# Reshaping a minibinder against a DsrE/DsrF-like protein

The starting design is a 77-residue minibinder that lays a strand and a helix against its target, a DsrE/DsrF-like family protein from Bacillales.

Target sequence: MHIGIMITAAPGSASLFTAERLIRAVLARQWNISLFFMDNGVQAMNRFLPLLTDGQPPSSENRLQCIVCAHNCEERGIQISSEIKAGSQADWARIVNEAERVMVFG

Starting design: MPPPKFSVEVAMRPKEKSPEEAEEVERTFRFDDIPIEAKIVGNTIYLTFETDSEEDLEKFADALFEIIIKFDVIIKQ

The two are predicted to dock like this:
């Protein structure tokens, strides 16, 4: 199963708390996640870094891809972590076409 | 009445677009006895959950996982 998730919710929100717990459950079932941060959600990208760095195993265990809207980061003066791909709405469009389900946490 | 401490809105859909004139249906789902309000528009499920309890918020996250698994069944009802 491949799930696409868009995060627009800022840190400290119930939406982000819920998304984090869902993402952990999905990864525990060895499903794939493409995670896209935009708008105020770009402020949340570093909350997910521990999940990326735990994945030194083979590709079957590295099931989380994180992408952040580079334009929204620039607007807010936010540096993009090296573990996260700097992307755009084109990346979200690709995720929508590849995933079996897409979700938005706003 | 004071506002709830936690408010979550989630939209979930497949990659296929909904029909242009999709009808709107309201439903309540119950997972571990918590009520979750849903609005279904074509292929899209909109979920709203409000609570004062961090424990119930954790249960809502578990319910989202179940809704992903049962998505095709839910949409076809």
């Amino acid at each position: 199963m491949h799930i696409g998730i868009m995060i627009t919710a800022a840190p400290g929100s119930a939406s982000l708390f819920t998304a984090e717990r869902l993402i952990r459950a999905v990864l525990a079932r060895q499903w794939n996640i493409s995670l896209f941060f935009m708008d105020n959600g770009v402020q949340a990208m570093n909350r997910f870094l521990p999940l990326l760095t735990d994945g030194q195993p083979p590709s079957s265990e590295n099931r989380l891809q994180c992408i952040v809207c580079a334009h929204n980061c620039e607007e807010r003066g936010i540096q993009i972590s090296s573990e996260i791909k700097a992307g755009s709405q084109a990346d979200w469009a690709r995720i929508v076409n590849e995933a079996e389900r897409v979700m938005v946490f706003g | 009445m004071p506002p709830p401490k936690f408010s979550v809105e989630v939209a979930m859909r497949p990659k296929e677009k909904s029909p242009e004139e999709a009808e709107e249906v309201e439903r309540t789902f119950r997972f571990d006895d918590i009520p979750i309000e849903a609005k279904i528009v074509g292929n899209t499920i909109y979920l709203t959950f409000e609570t004062d309890s961090e424990e119930d918020l954790e249960k809502f996250a578990d319910a989202l996982f179940e809704i992903i698994i049962k998505f095709d069944v839910i949409i076809k009802q």

The binder's strand pairs with a target strand through backbone hydrogen bonds to Val102 and Val104. Its helix covers target residues including Thr18, Leu22 and Trp31, flanked by salt bridges to Arg21 and Arg101. Every structure and outcome here is computed, and none has been measured. Each mutant is made from the current lead, initially the starting design, and compared with it.

## A11D and F60L

Binder Ala11 shares a backbone hydrogen bond with target Val104, and binder Phe60 rests on target Thr18. What do aspartate and leucine do here?

Prediction: The mutant comes out far behind, with no reliable binding mode. A charge beside the paired strands may be costly to bury, but the two substitutions cannot be judged separately.

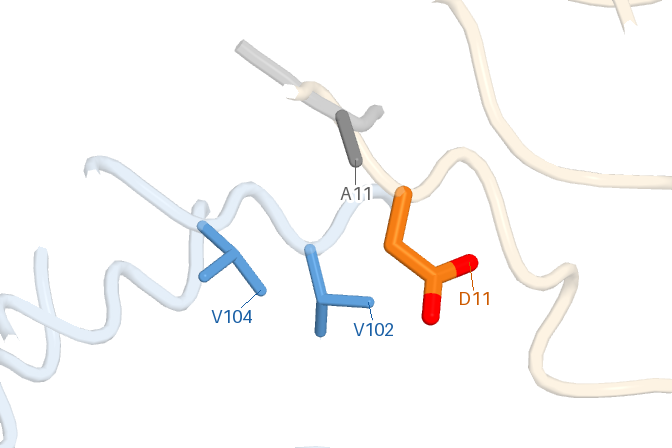
A11D laid onto the earlier pose near target Val102 and Val104, with the old side chain gray, the new one orange and target residues blue. Each close-up shows one of several predicted models, with close polar atoms joined by dashes; some don't hold up in repeat predictions, and the text doesn't count them.

## M12W

Binder Met12 lies against target Met103. How does tryptophan fare in its place?

Prediction: Predicted affinity is far lower, and the binder's placement becomes uncertain. A flexible methionine probably fits this spot in a way that a large, rigid ring cannot.

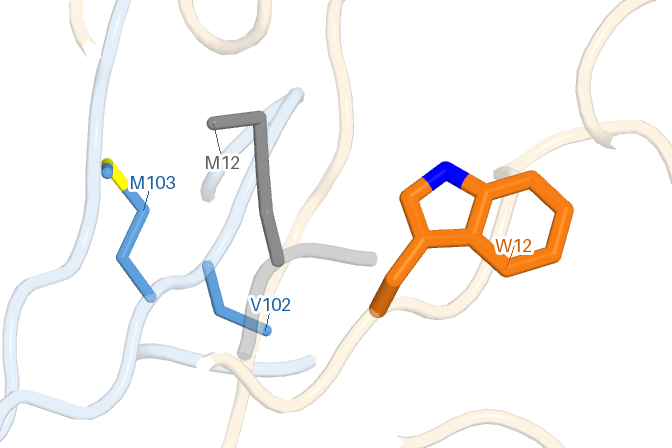
M12W laid onto the earlier pose, with target Val102 and Met103.

## F60A and L64Y

Binder Phe60 meets target Thr18, while binder Leu64 contacts target Leu22 and Phe105. What if the first shrinks to alanine and the second grows to tyrosine?

Prediction: The pair underperforms in silico and yields no trustworthy complex. Alanine may leave a gap, or tyrosine may crowd a site suited to leucine.

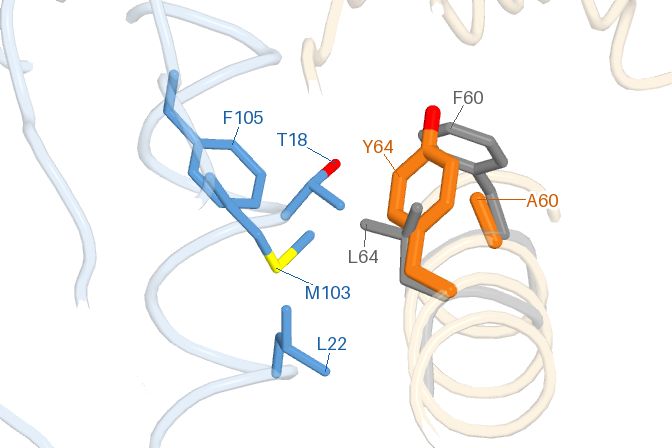
L64Y and F60A with target Thr18, Leu22, Met103 and Phe105.

## A11S and A61L

Binder Ala11 pairs with the backbone of target Val104, and binder Ala61 sits against target Arg21. What follows when they become serine and leucine?

Prediction: This mutant falls far behind and cannot be placed with confidence. Leucine may be too bulky between the helices, though serine could also weaken the strand.

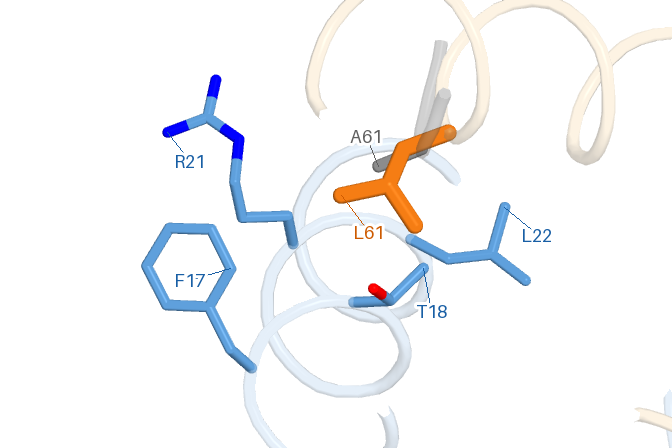
A61L laid onto the earlier pose, with target Phe17, Thr18, Arg21 and Leu22.

## F60Y and F71Q

The binder's Phe60 and Phe71 lean on target Thr18 and Arg101, respectively. How do the more polar tyrosine and glutamine compare?

Prediction: Predicted affinity is much lower, with no dependable structure to inspect. Burying a hydroxyl or removing the ring beside the arginine could each be responsible.

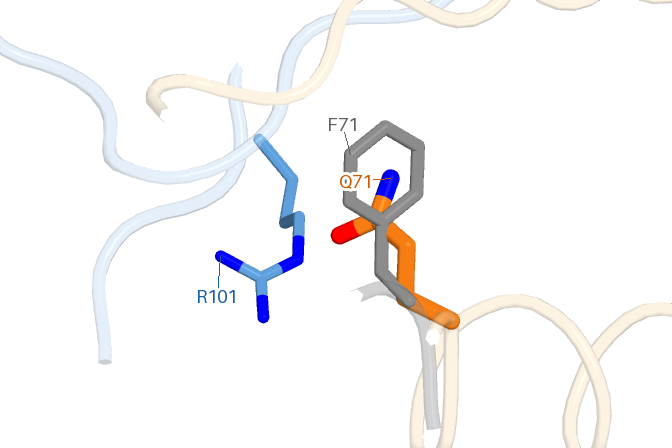
F71Q with target Arg101.

## S7N and M12Q

Binder Ser7 only grazes target Ala14 and Ser15, while binder Met12 contacts target Met103. What happens with asparagine and glutamine?

Prediction: The mutant underperforms heavily in silico, and its docking is unresolved. Glutamine has roughly methionine's length but a polar tip, so lost hydrophobic contact is plausible, although S7N may contribute.

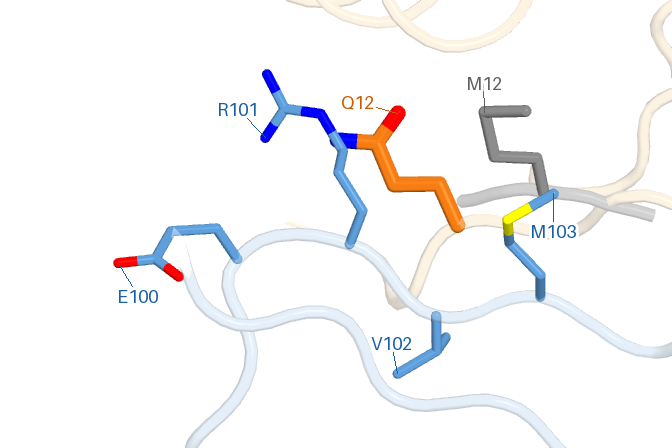
M12Q laid onto the earlier pose, with target Glu100, Arg101, Val102 and Met103.

## V8M and R13N

Binder Val8 touches target Ala14 and Ser15, and binder Arg13 rests against target Val102 while bonding to its backbone. How do methionine and asparagine perform?

Prediction: They come out far behind, without a credible bound arrangement. Valine favors strands and asparagine generally does not, so either substitution might unsettle the pairing.

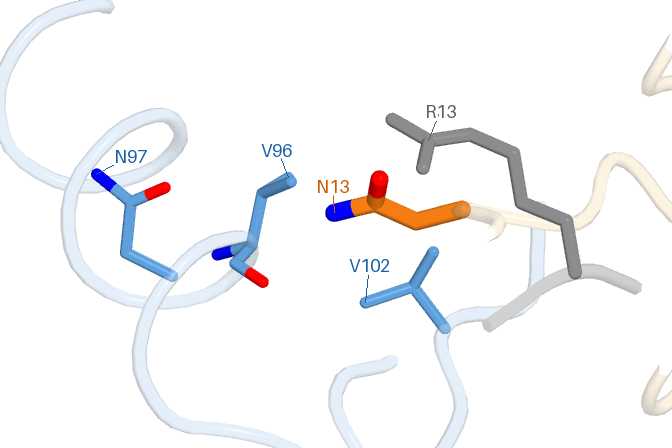
R13N laid onto the earlier pose, with target Val96, Asn97 and Val102.

## P14G

Binder Pro14, at the end of the strand, brushes target Glu100 and Arg101. What does glycine change?

Prediction: Predicted affinity is higher, and P14G becomes the current lead. Glycine makes equally faint contact, and binder Arg13 keeps only its backbone bond to target Val102. The contacts do not explain the gain; removing proline's constraint may let the strand end settle.

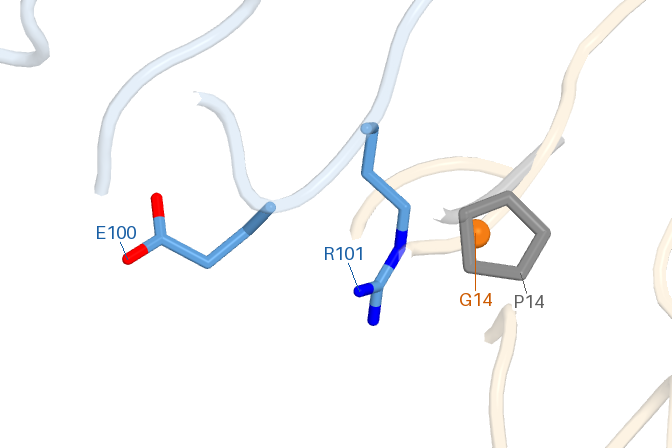
P14G with target Glu100 and Arg101.

## R13A and I68L

Binder Arg13 bonds to the backbone of target Val102, and binder Ile68 contacts target Leu22, Trp31 and Met103. How do alanine and leucine fare?

Prediction: The mutant outperforms the current lead in silico, and both substitutions are carried forward. Ala13 keeps the backbone bond. Leu68 leaves target Leu22, retains Trp31 and Met103, and reaches Ile3 and Arg101, while binder Phe65 loses target Trp31. Leucine's branching may suit this patch better, but neither substitution is tested alone.

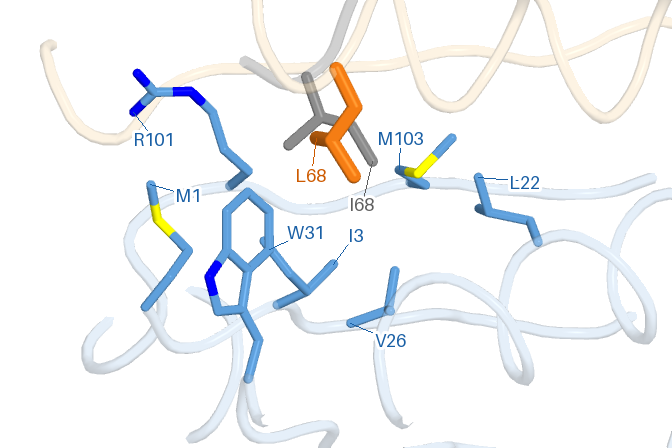
I68L with target Met1, Ile3, Leu22, Val26, Trp31, Arg101 and Met103.

## L64Q

In the current lead, binder Leu64 nestles among target Leu22, Met103 and Phe105. What does glutamine do there?

Prediction: Predicted affinity is far lower. Gln64 hydrogen-bonds to the backbone of target Thr18 and still meets Leu22, but gives up Met103 and Phe105. The bond between binder Ala11 and target Val104 also disappears. The new hydrogen bond probably cannot repay the cost of putting an amide in a hydrophobic site.

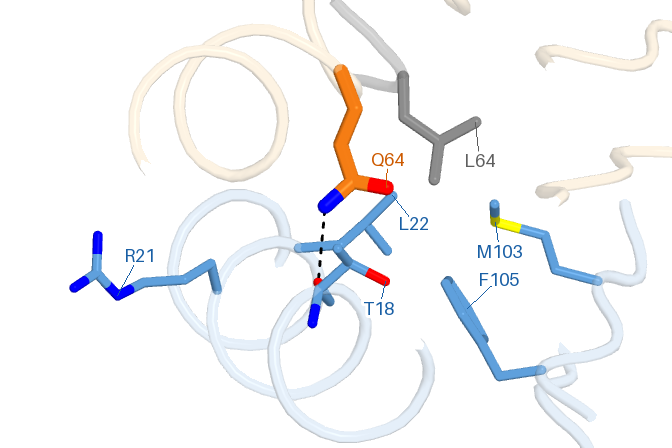
L64Q with target Thr18, Arg21, Leu22, Met103 and Phe105.

## G14I and D72Y

Binder Gly14 skims target Glu100 and Arg101, and binder Asp72 forms a salt bridge with that arginine. What if they become isoleucine and tyrosine?

Prediction: The pair lands far behind, leaving the binding mode in doubt. Tyrosine cannot supply the negative charge, and isoleucine may restrict the strand end; either could matter.

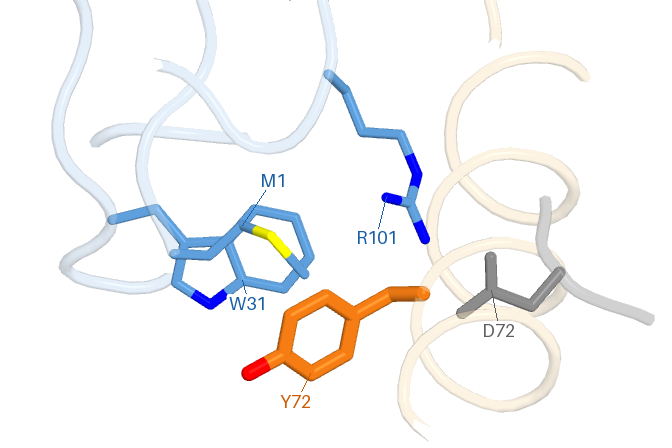
D72Y laid onto the earlier pose, with target Met1, Trp31 and Arg101.

## D62N and F71D

Binder Asp62 makes a salt bridge with target Arg21, and binder Phe71 lies along target Arg101. What comes of neutralizing the first and making the second acidic?

Prediction: In silico, this mutant underperforms by a wide margin. Both new residues scarcely reach their arginines, although binder Glu58 picks up a salt bridge to target Arg21. Aspartate may be too short to replace the ring's contact, but its share of the loss is unknown.

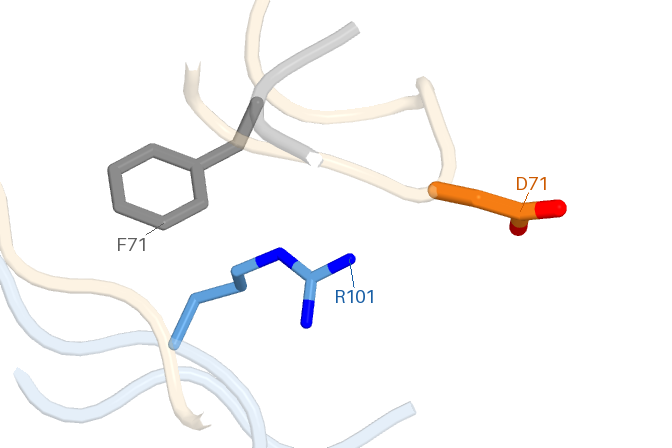
F71D with target Arg101, the old binder laid onto the new pose.

## L57A and F60Q

Binder Leu57 covers target Ala14 and Phe17, and binder Phe60 covers target Thr18. How do alanine and glutamine compare?

Prediction: Predicted affinity drops steeply. Ala57 retains only target Phe17, Gln60 hardly meets target Thr18, and binder Ala61 loses that threonine too. Thinner hydrophobic cover at this end of the helix is the likely cause.

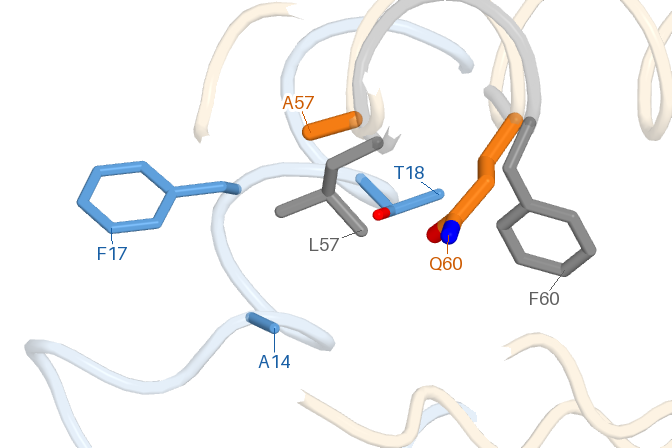
L57A and F60Q with target Ala14, Phe17 and Thr18.

## A61T and L68W

Binder Ala61 faces target Thr18 and Arg21, while binder Leu68 meets target Ile3, Trp31, Arg101 and Met103. What do the larger threonine and tryptophan bring?

Prediction: The mutant comes out far behind. Both positions keep their partners, with Thr61 adding target Leu22 and Trp68 adding target Met1, so the contacts do not account for the result. Crowding is one possibility.

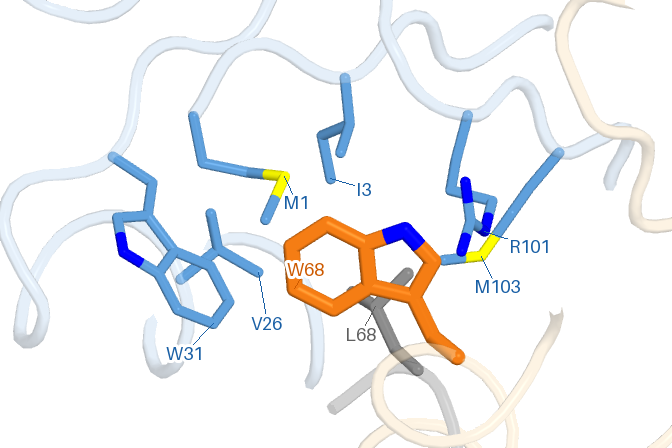
L68W with target Met1, Ile3, Val26, Trp31, Arg101 and Met103.

## M12D and E58R

Binder Met12 contacts target Met103, and binder Glu58 touches target Phe17 and Arg21, hydrogen-bonding to the latter. What happens with aspartate and arginine?

Prediction: Predicted affinity is much lower, and the binder shifts, rearranging its strand contacts. Asp12 forms a salt bridge with target Arg101, while Arg58 sits close to the like charge of target Arg21. Repulsion and the lost methionine contact probably outweigh the new bridge.

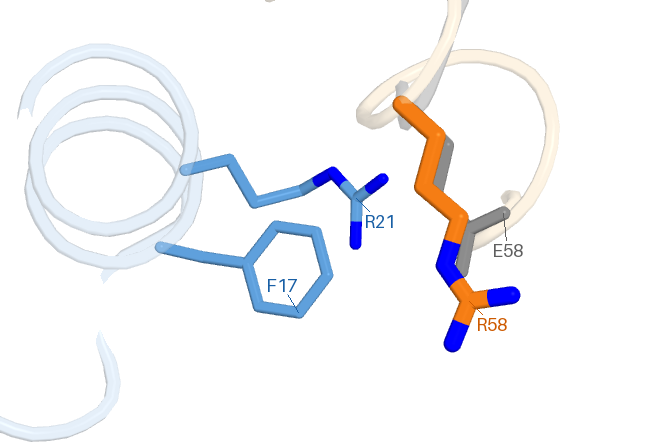
E58R with target Phe17 and Arg21.

## E9G and E54L

Binder Glu9 lightly brushes target Ser15, Val104, Phe105 and Gly106, and binder Glu54 has no consistent target partner. How do glycine and leucine perform?

Prediction: This mutant comes out ahead and becomes the current lead. Gly9 remains marginal, while Leu54 settles against target Phe17. Extra hydrophobic cover on that ring may help, though removing the charge at position 9 could also contribute.

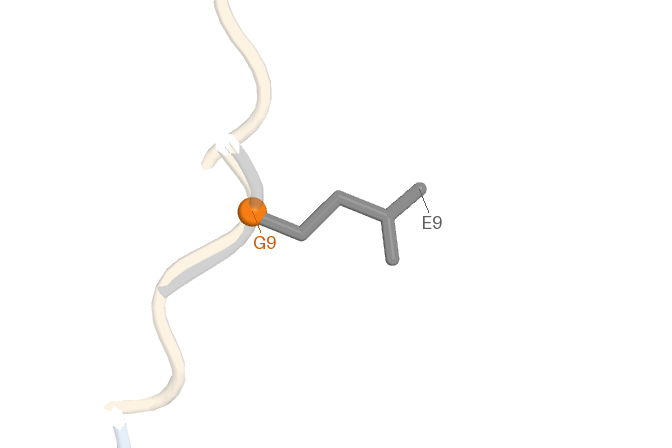
E9G, with no target residue close enough to be drawn.

## L57D and F65L

Binder Leu57 touches target Ala14 and Phe17, and binder Phe65 spans target Leu22, Ala25, Val26 and Arg29. What do aspartate and leucine change?

Prediction: The pair underperforms badly in silico, so the current lead stands. Asp57 trades its nonpolar contacts for a hydrogen bond to target Thr18, and binder Glu58 loses target Phe17. Leu65 gains target Trp31 but drops Ala25 and Val26. Together they probably loosen the fit between the helices.

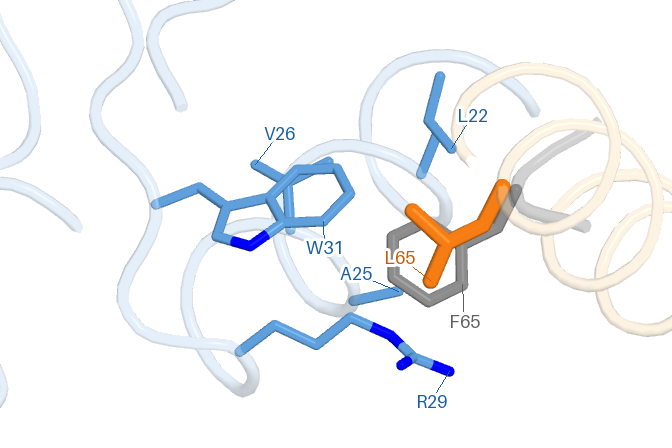
F65L with target Leu22, Ala25, Val26, Arg29 and Trp31.

## E9G, R13A, P14G, E54L and I68L together

The best design overall carries these five substitutions. Its predicted affinity is far higher than the starting design's, and its interface is modelled with confidence.

Final design: MPPPKFSVGVAMAGKEKSPEEAEEVERTFRFDDIPIEAKIVGNTIYLTFETDSLEDLEKFADALFEILIKFDVIIKQ

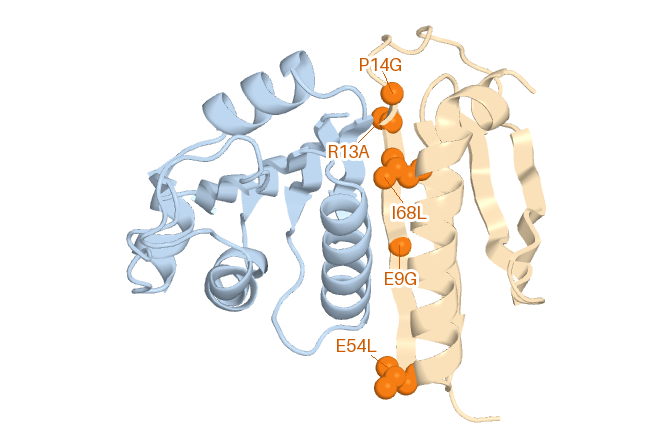
The whole final complex, with the target pale blue, the binder pale orange and side chains that differ from the start as orange spheres.

## What this target wants from a binder

The predictions favor a strand whose backbone pairs with target Val104 and Val102, with alanine sufficient at binder positions 11 and 13. Around that pairing, binder Val8 covers target Ala14 and Ser15, while binder Val10 and Met12 meet target Phe105 and Met103. Glycine is preferred to proline at binder position 14.

On the binder's helix, they favor a closely fitted hydrophobic face: Leu54 and Leu57 on target Phe17, Phe60 and a small Ala61 on target Thr18, Leu64 on target Phe105, Phe65 across target Leu22 and Val26, and Leu68 beside target Trp31 and Met103. Acidic binder residues at 62 and 72 complement target Arg21 and Arg101, with binder Phe71 lying along the latter.

The clearest things to avoid, each tested alone, are tryptophan at binder position 12 and glutamine at 64. Paired substitutions also suggest avoiding extra bulk at binder positions 61 and 68, polar or shortened side chains along the hydrophobic face, and positive charge near target Arg21. In these predictions, a new hydrogen bond or salt bridge does not rescue a mutant that gives up hydrophobic fit.